The target is the large ribosomal subunit protein bL21 from Psychrobacter arcticus: MYAVIKTGGKQHRVVVNELLKVELLKAETGETIKFEDVLMIVDGETVKIGQPIVEGASVEVEVVEHGRGEKIRIVKHNRRKHYHKEQGHRQWYTLLKIKAINA

The starting antibody Fv, with heavy (HC) and light (LC) chains each numbered sequentially, is: VH: EVQLVESGAEVKKPGSSVKVSCKASGDTFSKGTISWVRQAPGQGLEWMGGIYLKYDLANYAQKFQGRVTITADESTSTAYMELSSLRSEDTAVYYCARKSRTRSISSSRSKLKAVWGQGTTVTVSS VL: QSALTQPASVSGSLGQSVTISCTGSSSNGFEIILVSWYQQHPGKAPNLMIYDEDRPSGVSNRFSGSKSGNTASLTISGLQAEDEADYYCSSLGEHDYKVFGGGTKLTVL

Folding the sequences together gives this model.
């Protein structure tokens, strides 16, 4: 069984016990979060497709950790010369463990 | 109702160790994190570390790395903090704390509970 | 020096509002990401007042939290005598470390 959820402006296909990185969520390690923006649930032969969300469906997750990703490079070009300047910037993420998919 | 009950006050000599217990009651111990926070007389709160109960995974503040060990026993619903090589500066009240939040993202519905132990006074003196 | 800076003291009159600030150190690169506020009366354990945008059960709606940039704020409206206490902010850091601010003494006039 899997579900498709929307969080942080992105869609994620999830299964129970999977680890998932998402955009920063304001929750500490060990907290439980319920996502109700469920776009689809597939359970064997049963398929529920949202219009746009599957009403009454949810995905429960547990917060595992927070971290910052690898540095992203912000490139600036000076048009007078081929001046190249890089700036490091790290995006926050939250690591989740999928605990339950509720139809 | 969730409660955290800490072990009793202790008087220790420099160079020894102390182990403070924090027993949870009225709730499921297997979820969440227990934090340990201390407060020296007349001073502010200082985070020492915490333990992610499900995976028995502890994190420590850099200041205490190497002197503090945080453990948990799920079968007795008890967390422990052990501080070694005690100095007079370690005289403080030691608190355990737990937060629990169940949050529904779409409906903005939230259920937030927080509990602190009563504090354990540890006095380090000759 | 703490990675979180709070004023040492603030004061307000009964019935008025007061705001307590908590700022992450930009020189140490500390970005606040999840701020909690605690109230502590003398001789007692701290009490959680605000966790991000949420209030625990039993905490008055006179307490509210907000964040702008790298500064979080606790606002207490309709000040009452029992609000006189020490107030601490904390924030989550990388790898789930926590940091406390130095605390703010609130005096109700």
């Amino acid at each position: 069984m899997y579900a498709v959820i929307k969080t942080g402006g992105k869609q994620h296909r999830v299964v129970v016990n999977e680890l998932l990185k998402v955009e920063l969520l304001k929750a500490e390690t060990g907290e439980t979060i319920k996502f109700e923006d469920v776009l689809m649930i597939v359970d064997g032969e049963t398929v529920k497709i949202g219009q746009p969300i599957v009403e009454g469906a949810s995905v429960e997750v547990e917060v595992v950790e927070h971290g910052r990703g690898e540095k992203i490079r912000i490139v600036k070009h000076n048009r007078r010369k081929h001046y190249h300047k890089e700036q490091g910037h790290r995006q926050w993420y939250t690591l989740l463990k999928i605990k339950a998919i509720n139809a | 109702e969730v409660q955290l009950v800490e072990s009793g006050a202790e008087v220790k000599k420099p160079g020894s160790s102390v182990k403070v217990s924090c027993k949870a009651s009225g709730d499921t111990f297997s979820k969440g994190t227990i934090s340990w926070v201390r407060q020296a007389p007349g001073q502010g709160l200082e985070w020492m570390g915490g333990i992610y109960l499900k995976y028995d995974l502890a994190n420590y503040a850099q200041k205490f790395q190497g002197r503090v060990t945080i453990t948990a026993d799920e079968s007795t619903s008890t967390a422990y903090m052990e501080l070694s090589s005690l100095r007079s500066e370690d005289t403080a009240v030691y608190y355990c704390a737990r937060k629990s939040r169940t949050r529904s993202i779409s409906s903005s519905r939230s259920k937030l509970k927080a509990v602190w132990g009563q504090g354990t006074t540890v006095t380090v003196s000759s | 020096q703490s990675a979180l800076t709070q004023p040492a003291s603030v004061s307000g009159s009964l019935g008025q509002s007061v705001t307590i600030s908590c700022t992450g150190s930009s020189s140490n690169g500390f970005e606040i990401i999840l701020v909690s506020w605690y109230q502590q009366h003398p001789g007692k354990a701290p009490n959680l007042m605000i966790y991000d945008e949420d209030r625990p059960s039993g905490v008055s709606n006179r307490f509210s939290g907000s964040k702008s940039g790298n500064t979080a704020s606790l606002t207490i409206s309709g000040l009452q005598a029992e609000d006189e206490a020490d107030y601490y902010c904390s924030s989550l850091g990388e790898h789930d470390y926590k940091v406390f601010g130095g605390g703010t003494k609130l005096t109700v006039l």

All structures and outcomes described here are predictions of a structural model, plausible but not confirmed by measurement.

The first candidate, HC I34->L / HC S104->T, is slightly superior to the starting design by the score and becomes the baseline. HC S104 hydrogen-bonds to target E36, whereas threonine, with its extra methyl group, rests against both target K34 and E36. HC position 34, in CDR-H1, has no persistent target contact with either side chain. The new packing may explain the gain, but neither substitution is tested alone.

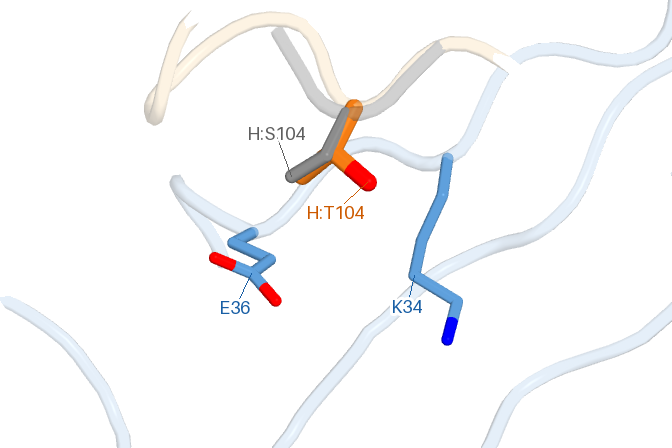
HC S104->T beside target K34 and E36, with the old side chain gray, the new one orange and target residues blue. Throughout, dashed lines are the polar contacts of just the one model drawn; the text follows the consensus of the predictions, so the two can differ.

HC K54->S is predicted to bind better and is carried forward. The CDR-H2 lysine forms a salt bridge with target E62 but also lies near the positive charge of target K99. Serine still engages E62, through a hydrogen bond, and HC Y52 gains contact with target V64. Relief of the repulsion probably outweighs the lost salt bridge.

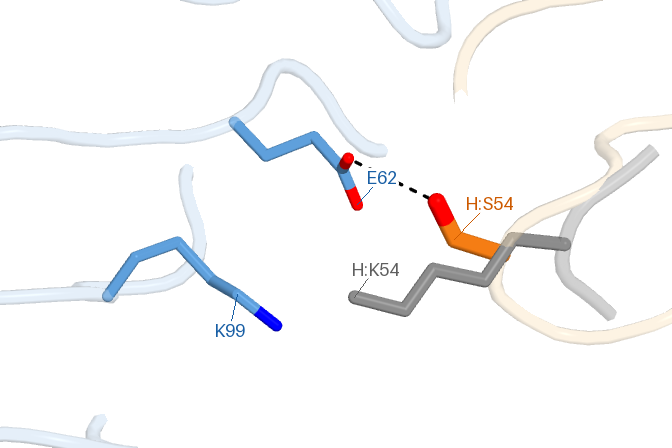
HC K54->S with target E62 and K99.

HC I105->Y / LC H95->G comes out slightly behind in the prediction, leaving the baseline unchanged. Tyrosine preserves the isoleucine's packing against target I33 and F35 and its backbone hydrogen bond to target K34, and also reaches target L25. Glycine keeps the main-chain bond to target H66. The contacts do not explain the small decline.

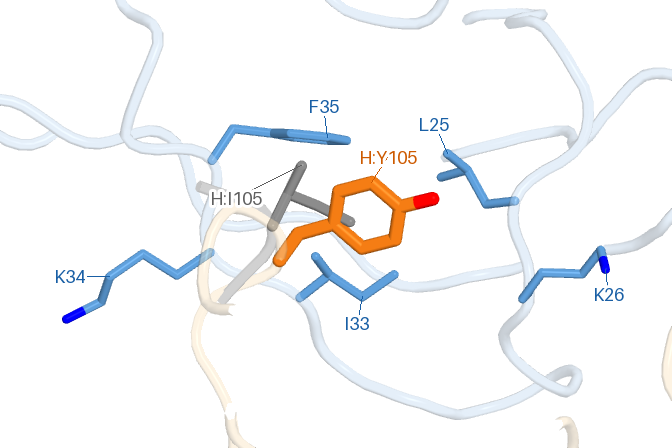
HC I105->Y among target L25, I33, K34 and F35.

The pair HC Y55->E / LC L34->Y is computed to be slightly unfavorable and is dropped. HC Y55 only grazes the target, while glutamate forms a salt bridge with target K97 at the price of approaching acidic target E62. The new LC tyrosine covers target K26 and A27 but lacks the leucine's contact with target E28, against which LC Y51 also stops packing. Either the repulsion or the reduced packing could be responsible.

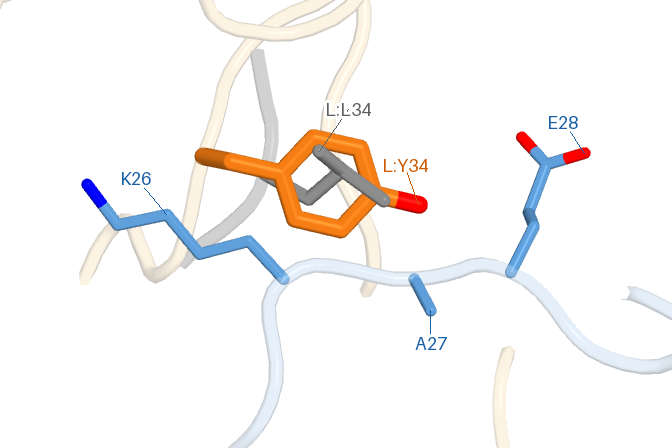
LC L34->Y next to target K26, A27 and E28.

With LC K98->H, the antibody is less likely to bind, by the model, so lysine stays. Histidine still touches target E28 but, being shorter and mostly neutral, does not reproduce the lysine's salt bridge. The bridge from LC E94 to target R90 also disappears. The result suggests that this acidic target loop favors a positive partner.

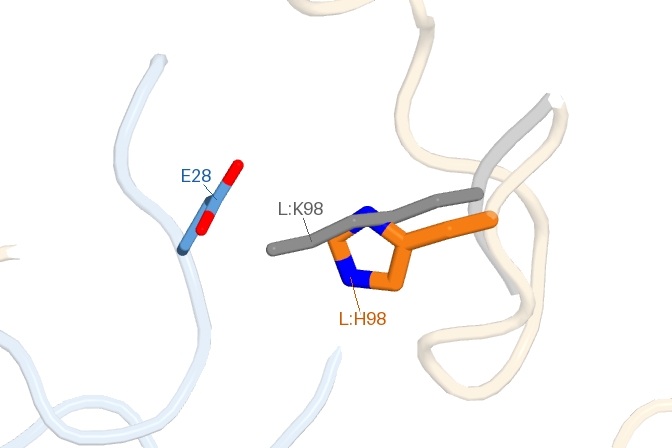
LC K98->H and target E28.

HC I105->Q / LC E94->D is about level with the baseline by the score and is not adopted. Glutamine gives up hydrophobic contact with target I33, retains F35 and the K34 backbone bond, and adds hydrogen bonds to target D37 and the main chain of K6, E36 and D37. The shorter LC aspartate keeps target R90 and W92 as partners but loses R68. New polar bonds may offset the lost packing.

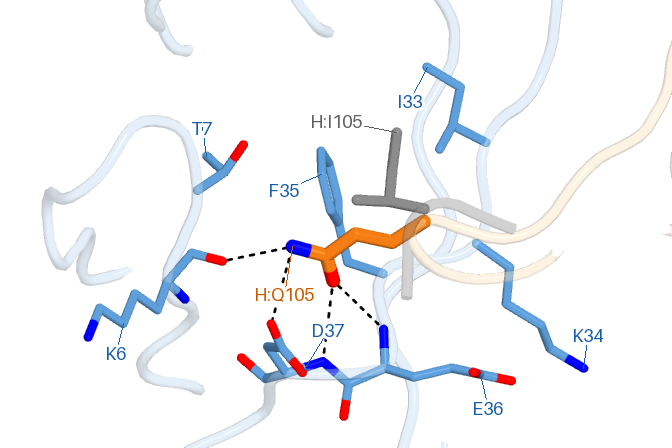
HC I105->Q with target K6 and the stretch from I33 to D37.

Candidate HC I105->Y / LC L34->F is predicted to bind worse and is discarded. Tyrosine again adds target L25, here with a hydrogen bond to the target K26 backbone. Phenylalanine lies along target K26, A27 and E28 as leucine does, while LC Y51 loses its packing against target E31. No clear cause emerges from the contacts, although the larger rings may be harder to accommodate.

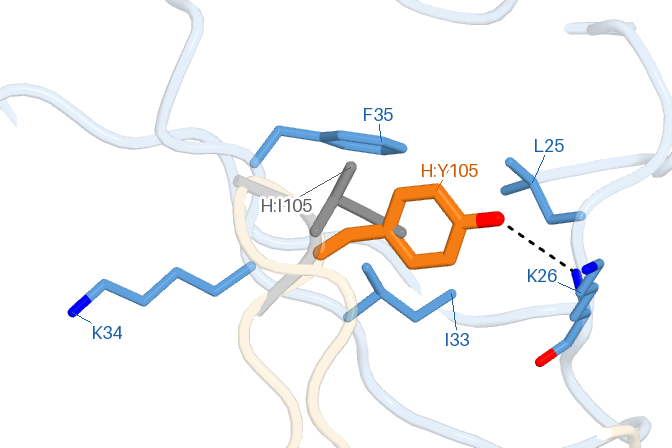
HC I105->Y near target L25, K26, I33 and F35.

HC Y52->I / HC R101->G leaves the prediction essentially unchanged, and the baseline stands. Isoleucine keeps the tyrosine's contacts with target T29 and G30 but not those with E62, V63 and V64. Glycine forfeits the arginine's salt bridge to target E31 and its bond to the target K26 backbone. Neighbors may compensate, since HC Y55 now engages target E62 and V64, and HC T102 meets target T32.

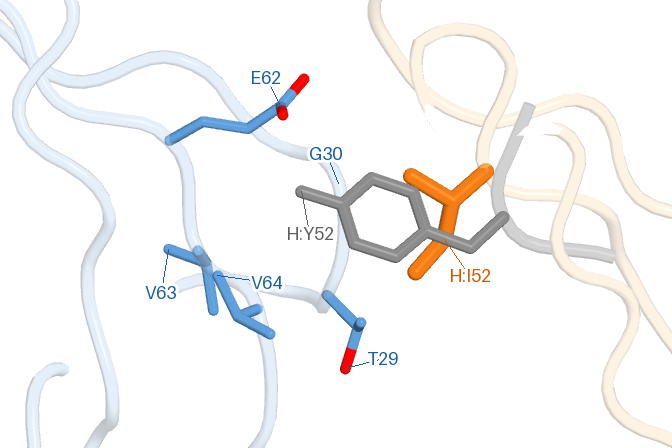
HC Y52->I with target T29, G30, E62, V63 and V64.

HC R101->H / LC D96->R comes out slightly ahead in the prediction and becomes the baseline. Histidine exchanges the arginine's contacts with target K26 and E31 for a main-chain hydrogen bond with target T32. In CDR-L3, the aspartate sits near the like charge of target E65, whereas arginine forms a salt bridge with it and still touches target T29. This charge reversal is chemically well matched, though its contribution is not isolated.

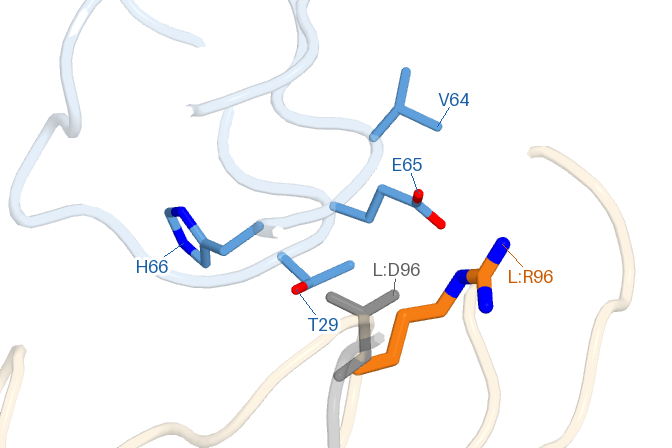
LC D96->R beside target T29, E65 and H66.

By the model, HC Y52->I / HC Y55->L is more likely to bind, and both substitutions are kept. Isoleucine loses the hydrogen bonds to target E62 and V63 but sits against target T29, G30 and V64. Leucine replaces a loosely engaged tyrosine and fits against target V64 and K97. HC H101 also gains a hydrogen bond to target E31. The aliphatic pair appears to suit the nonpolar surface around target V64, although the earlier neutral result with HC I52 cautions against crediting isoleucine alone.

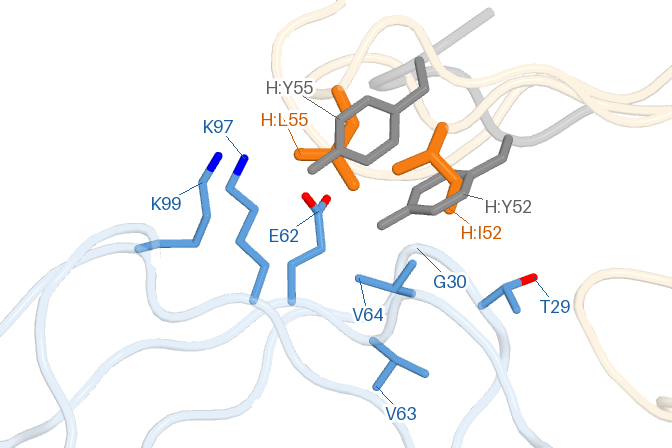
HC Y52->I / HC Y55->L with target T29, G30, E62, V64 and K97.

HC T102->D is inferior by the score and is rejected. Threonine lies against target T32, which aspartate scarcely reaches. Elsewhere, a salt bridge from HC K31 to target E60 is lost as one forms from HC R109 to target E36. A carboxylate is costly to strip of water and may be a poor substitute where it finds no charged partner.

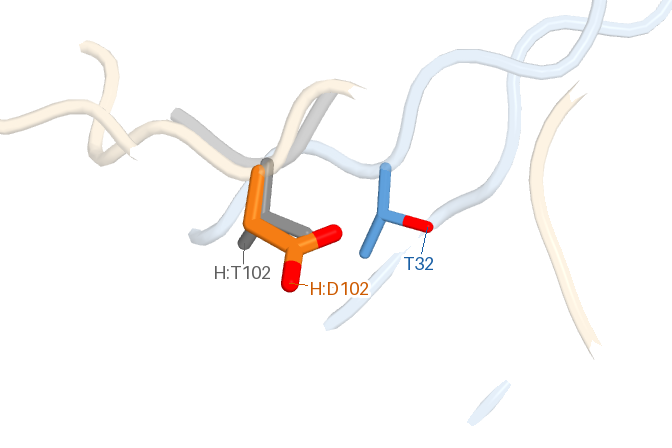
HC T102->D opposite target T32.

The prediction is indifferent to HC K111->D / LC H95->G, which is not retained. HC position 111 makes no lasting target contact with either charge. LC G95 preserves the hydrogen bond to target H66, as expected for an interaction between backbones that needs no side chain.

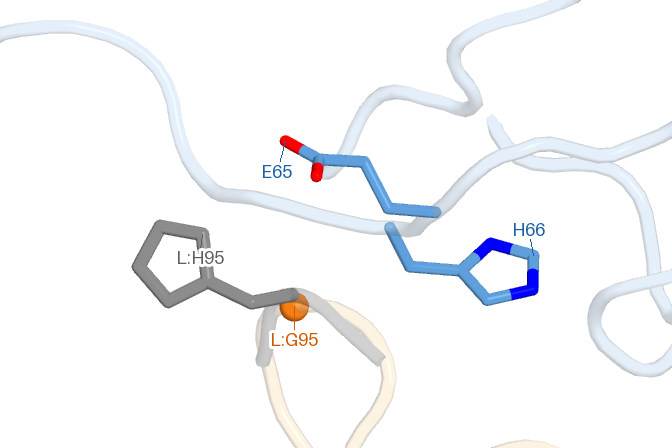
LC H95->G alongside target E65 and H66.

HC R103->N is computed to be unfavorable, so arginine remains. Arginine forms a salt bridge with target E31 and bonds to the target K26 backbone, while its own main chain pairs with target T32 and K34. Asparagine merely leans on K34, and HC H101 also loses its hydrogen bonds to target E31 and T32. The long, charged side chain probably helps hold CDR-H3 in register with this target strand.

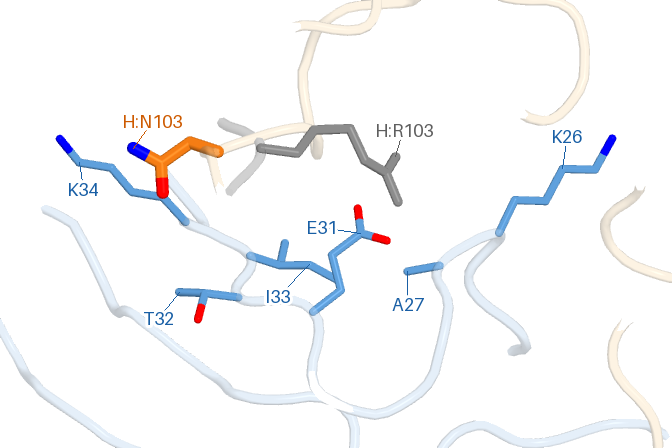
HC R103->N with target K26, E31, T32 and K34.

HC T104->D / HC I105->E is predicted to bind worse and is set aside. Aspartate loses the threonine's packing against target K34 and E36 and places a negative charge near E36. Glutamate keeps the K34 backbone bond and the F35 contact and bonds to target T7, but leaves target I33 and approaches target D37. Repulsion from this acidic patch, together with lost packing, is a likely explanation.

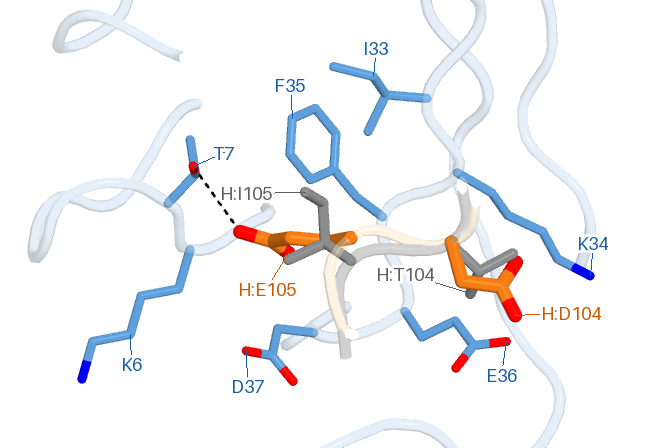
HC T104->D / HC I105->E with target T7 and the stretch from I33 to D37.

LC E94->Y / LC R96->T comes out roughly even in the prediction, and the baseline is kept. Tyrosine maintains contact with target R68 and W92, adding target G67 and a hydrogen bond to R68. Threonine abandons the arginine's contacts with target T29 and E65, and the backbone bond from LC H95 to target H66 is lost. Gains at one position may cancel losses at the other.

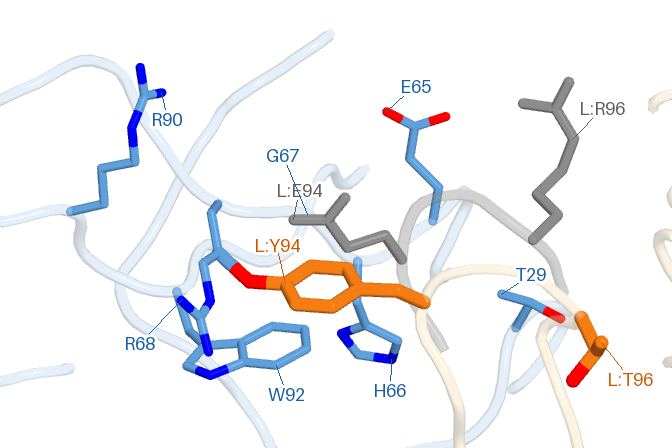
LC E94->Y / LC R96->T among target T29, E65, G67, R68 and W92.

The combination HC T102->K / LC L92->R is less likely to bind, by the model, and is not carried forward. Lysine touches target T32 as threonine does. Arginine retains the leucine's contact with target E28 and adds hydrogen bonds to target T29, H66 and the A27 backbone. However, HC L55 parts from target K97, LC I33 from target W92, and LC Y51 from the target E28 backbone. Fitting the longer side chains may disturb the surrounding interface.

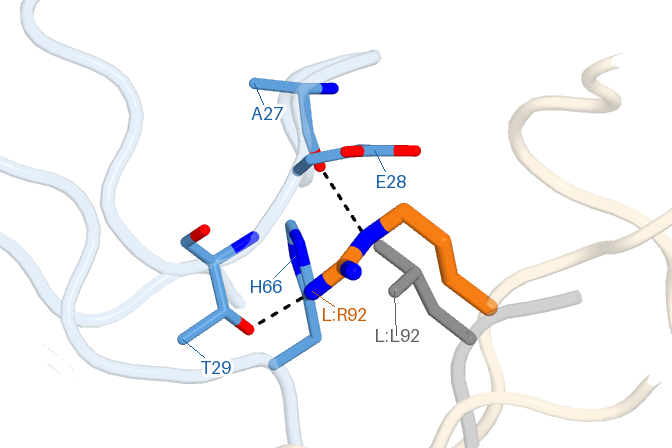
LC L92->R with target A27, E28, T29 and H66.

HC G32->F / HC I52->T is far inferior by the score and is discarded. Phenylalanine adds bulk yet, like glycine, only brushes the target. The smaller, more polar threonine loses the isoleucine's close fit against target T29, G30 and V64. Contacts from HC K31 to target E60 and from HC H101 to target E31 also vanish. Lost hydrophobic packing, distortion of CDR-H1 without its glycine, or both could account for the large drop.

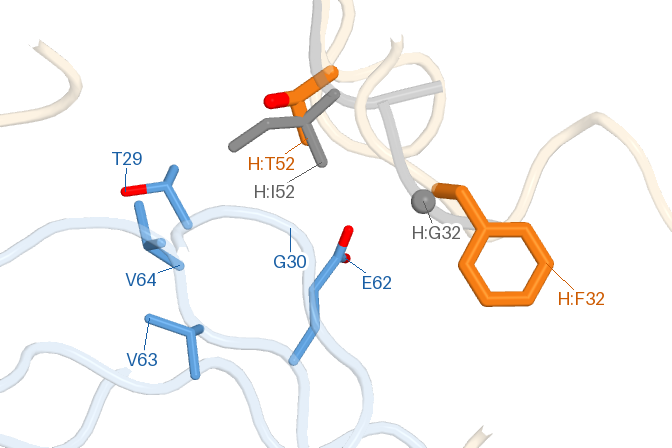
HC G32->F / HC I52->T near target T29, G30, E62 and V64.

LC I33->E / LC L92->H is computed to be about neutral and is not adopted. Glutamate leaves the isoleucine's hydrophobic partners, target L24 and W92, for target K26, while histidine contacts target H66 instead of E28. LC F30 settles against target L24 and H66, which may make up for the lost packing.

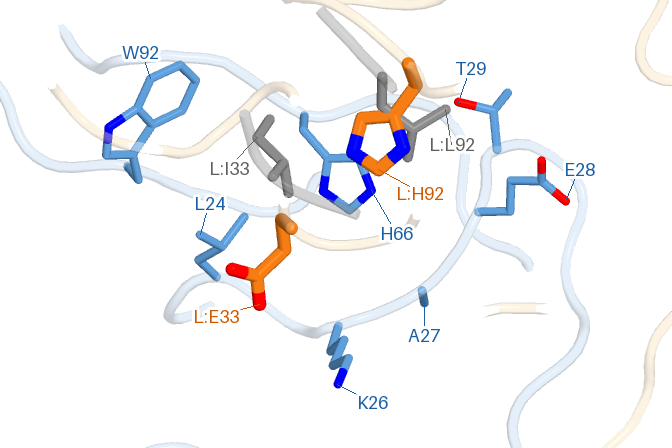
LC I33->E / LC L92->H with target L24, K26, E28, H66 and W92.

The best design overall carries HC I34->L / HC Y52->I / HC K54->S / HC Y55->L / HC R101->H / HC S104->T / LC D96->R. It is predicted to bind far better than the starting design, with moderate confidence in the modelled interface.

Its sequence is: VH: EVQLVESGAEVKKPGSSVKVSCKASGDTFSKGTLSWVRQAPGQGLEWMGGIILSLDLANYAQKFQGRVTITADESTSTAYMELSSLRSEDTAVYYCARKSHTRTISSSRSKLKAVWGQGTTVTVSS VL: QSALTQPASVSGSLGQSVTISCTGSSSNGFEIILVSWYQQHPGKAPNLMIYDEDRPSGVSNRFSGSKSGNTASLTISGLQAEDEADYYCSSLGEHRYKVFGGGTKLTVL

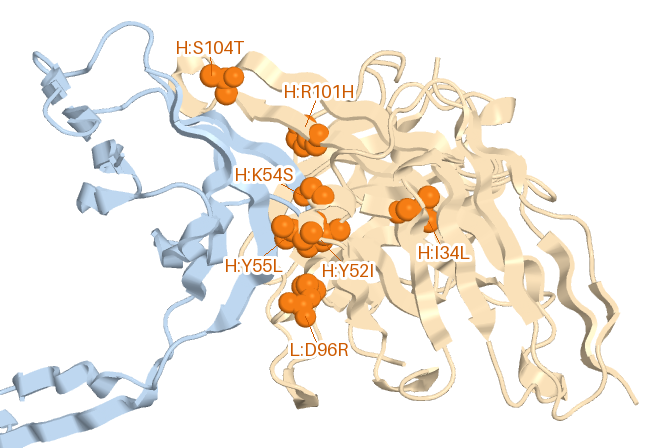
The final complex, with the target pale blue, the antibody pale orange and side chains that differ from the start as orange spheres.

The predictions favor a binder whose CDR-H3 pairs, backbone to backbone, with the target strand at T32 and K34. Arginine at HC 103 appears to anchor this pairing through target E31. Around it, the favored design has histidine at HC 101, threonines at HC 102 and 104, and isoleucine at HC 105 against target I33 and F35. In CDR-H2, the model prefers aliphatic side chains at HC 52 and 55 around target V64, with a small, neutral hydrogen-bonding residue at HC 54 beside target E62. Target E28 is best met by positive charge, supplied by LC K98 and HC K99. LC R96 complements target E65 and LC I33 covers target L24 and W92, though each can be replaced without net cost in the pairs tested.

The predictions argue against acidic residues at HC 102 or at HC 104 and 105 together, lysine at HC 54 near target K99, and giving up the charge of HC R103 or LC K98. On the evidence of paired substitutions only, they also disfavor aromatic rings at HC 105 and LC 34, long basic side chains at HC 102 and LC 92, and above all a bulky residue at HC 32 combined with a small polar one at HC 52.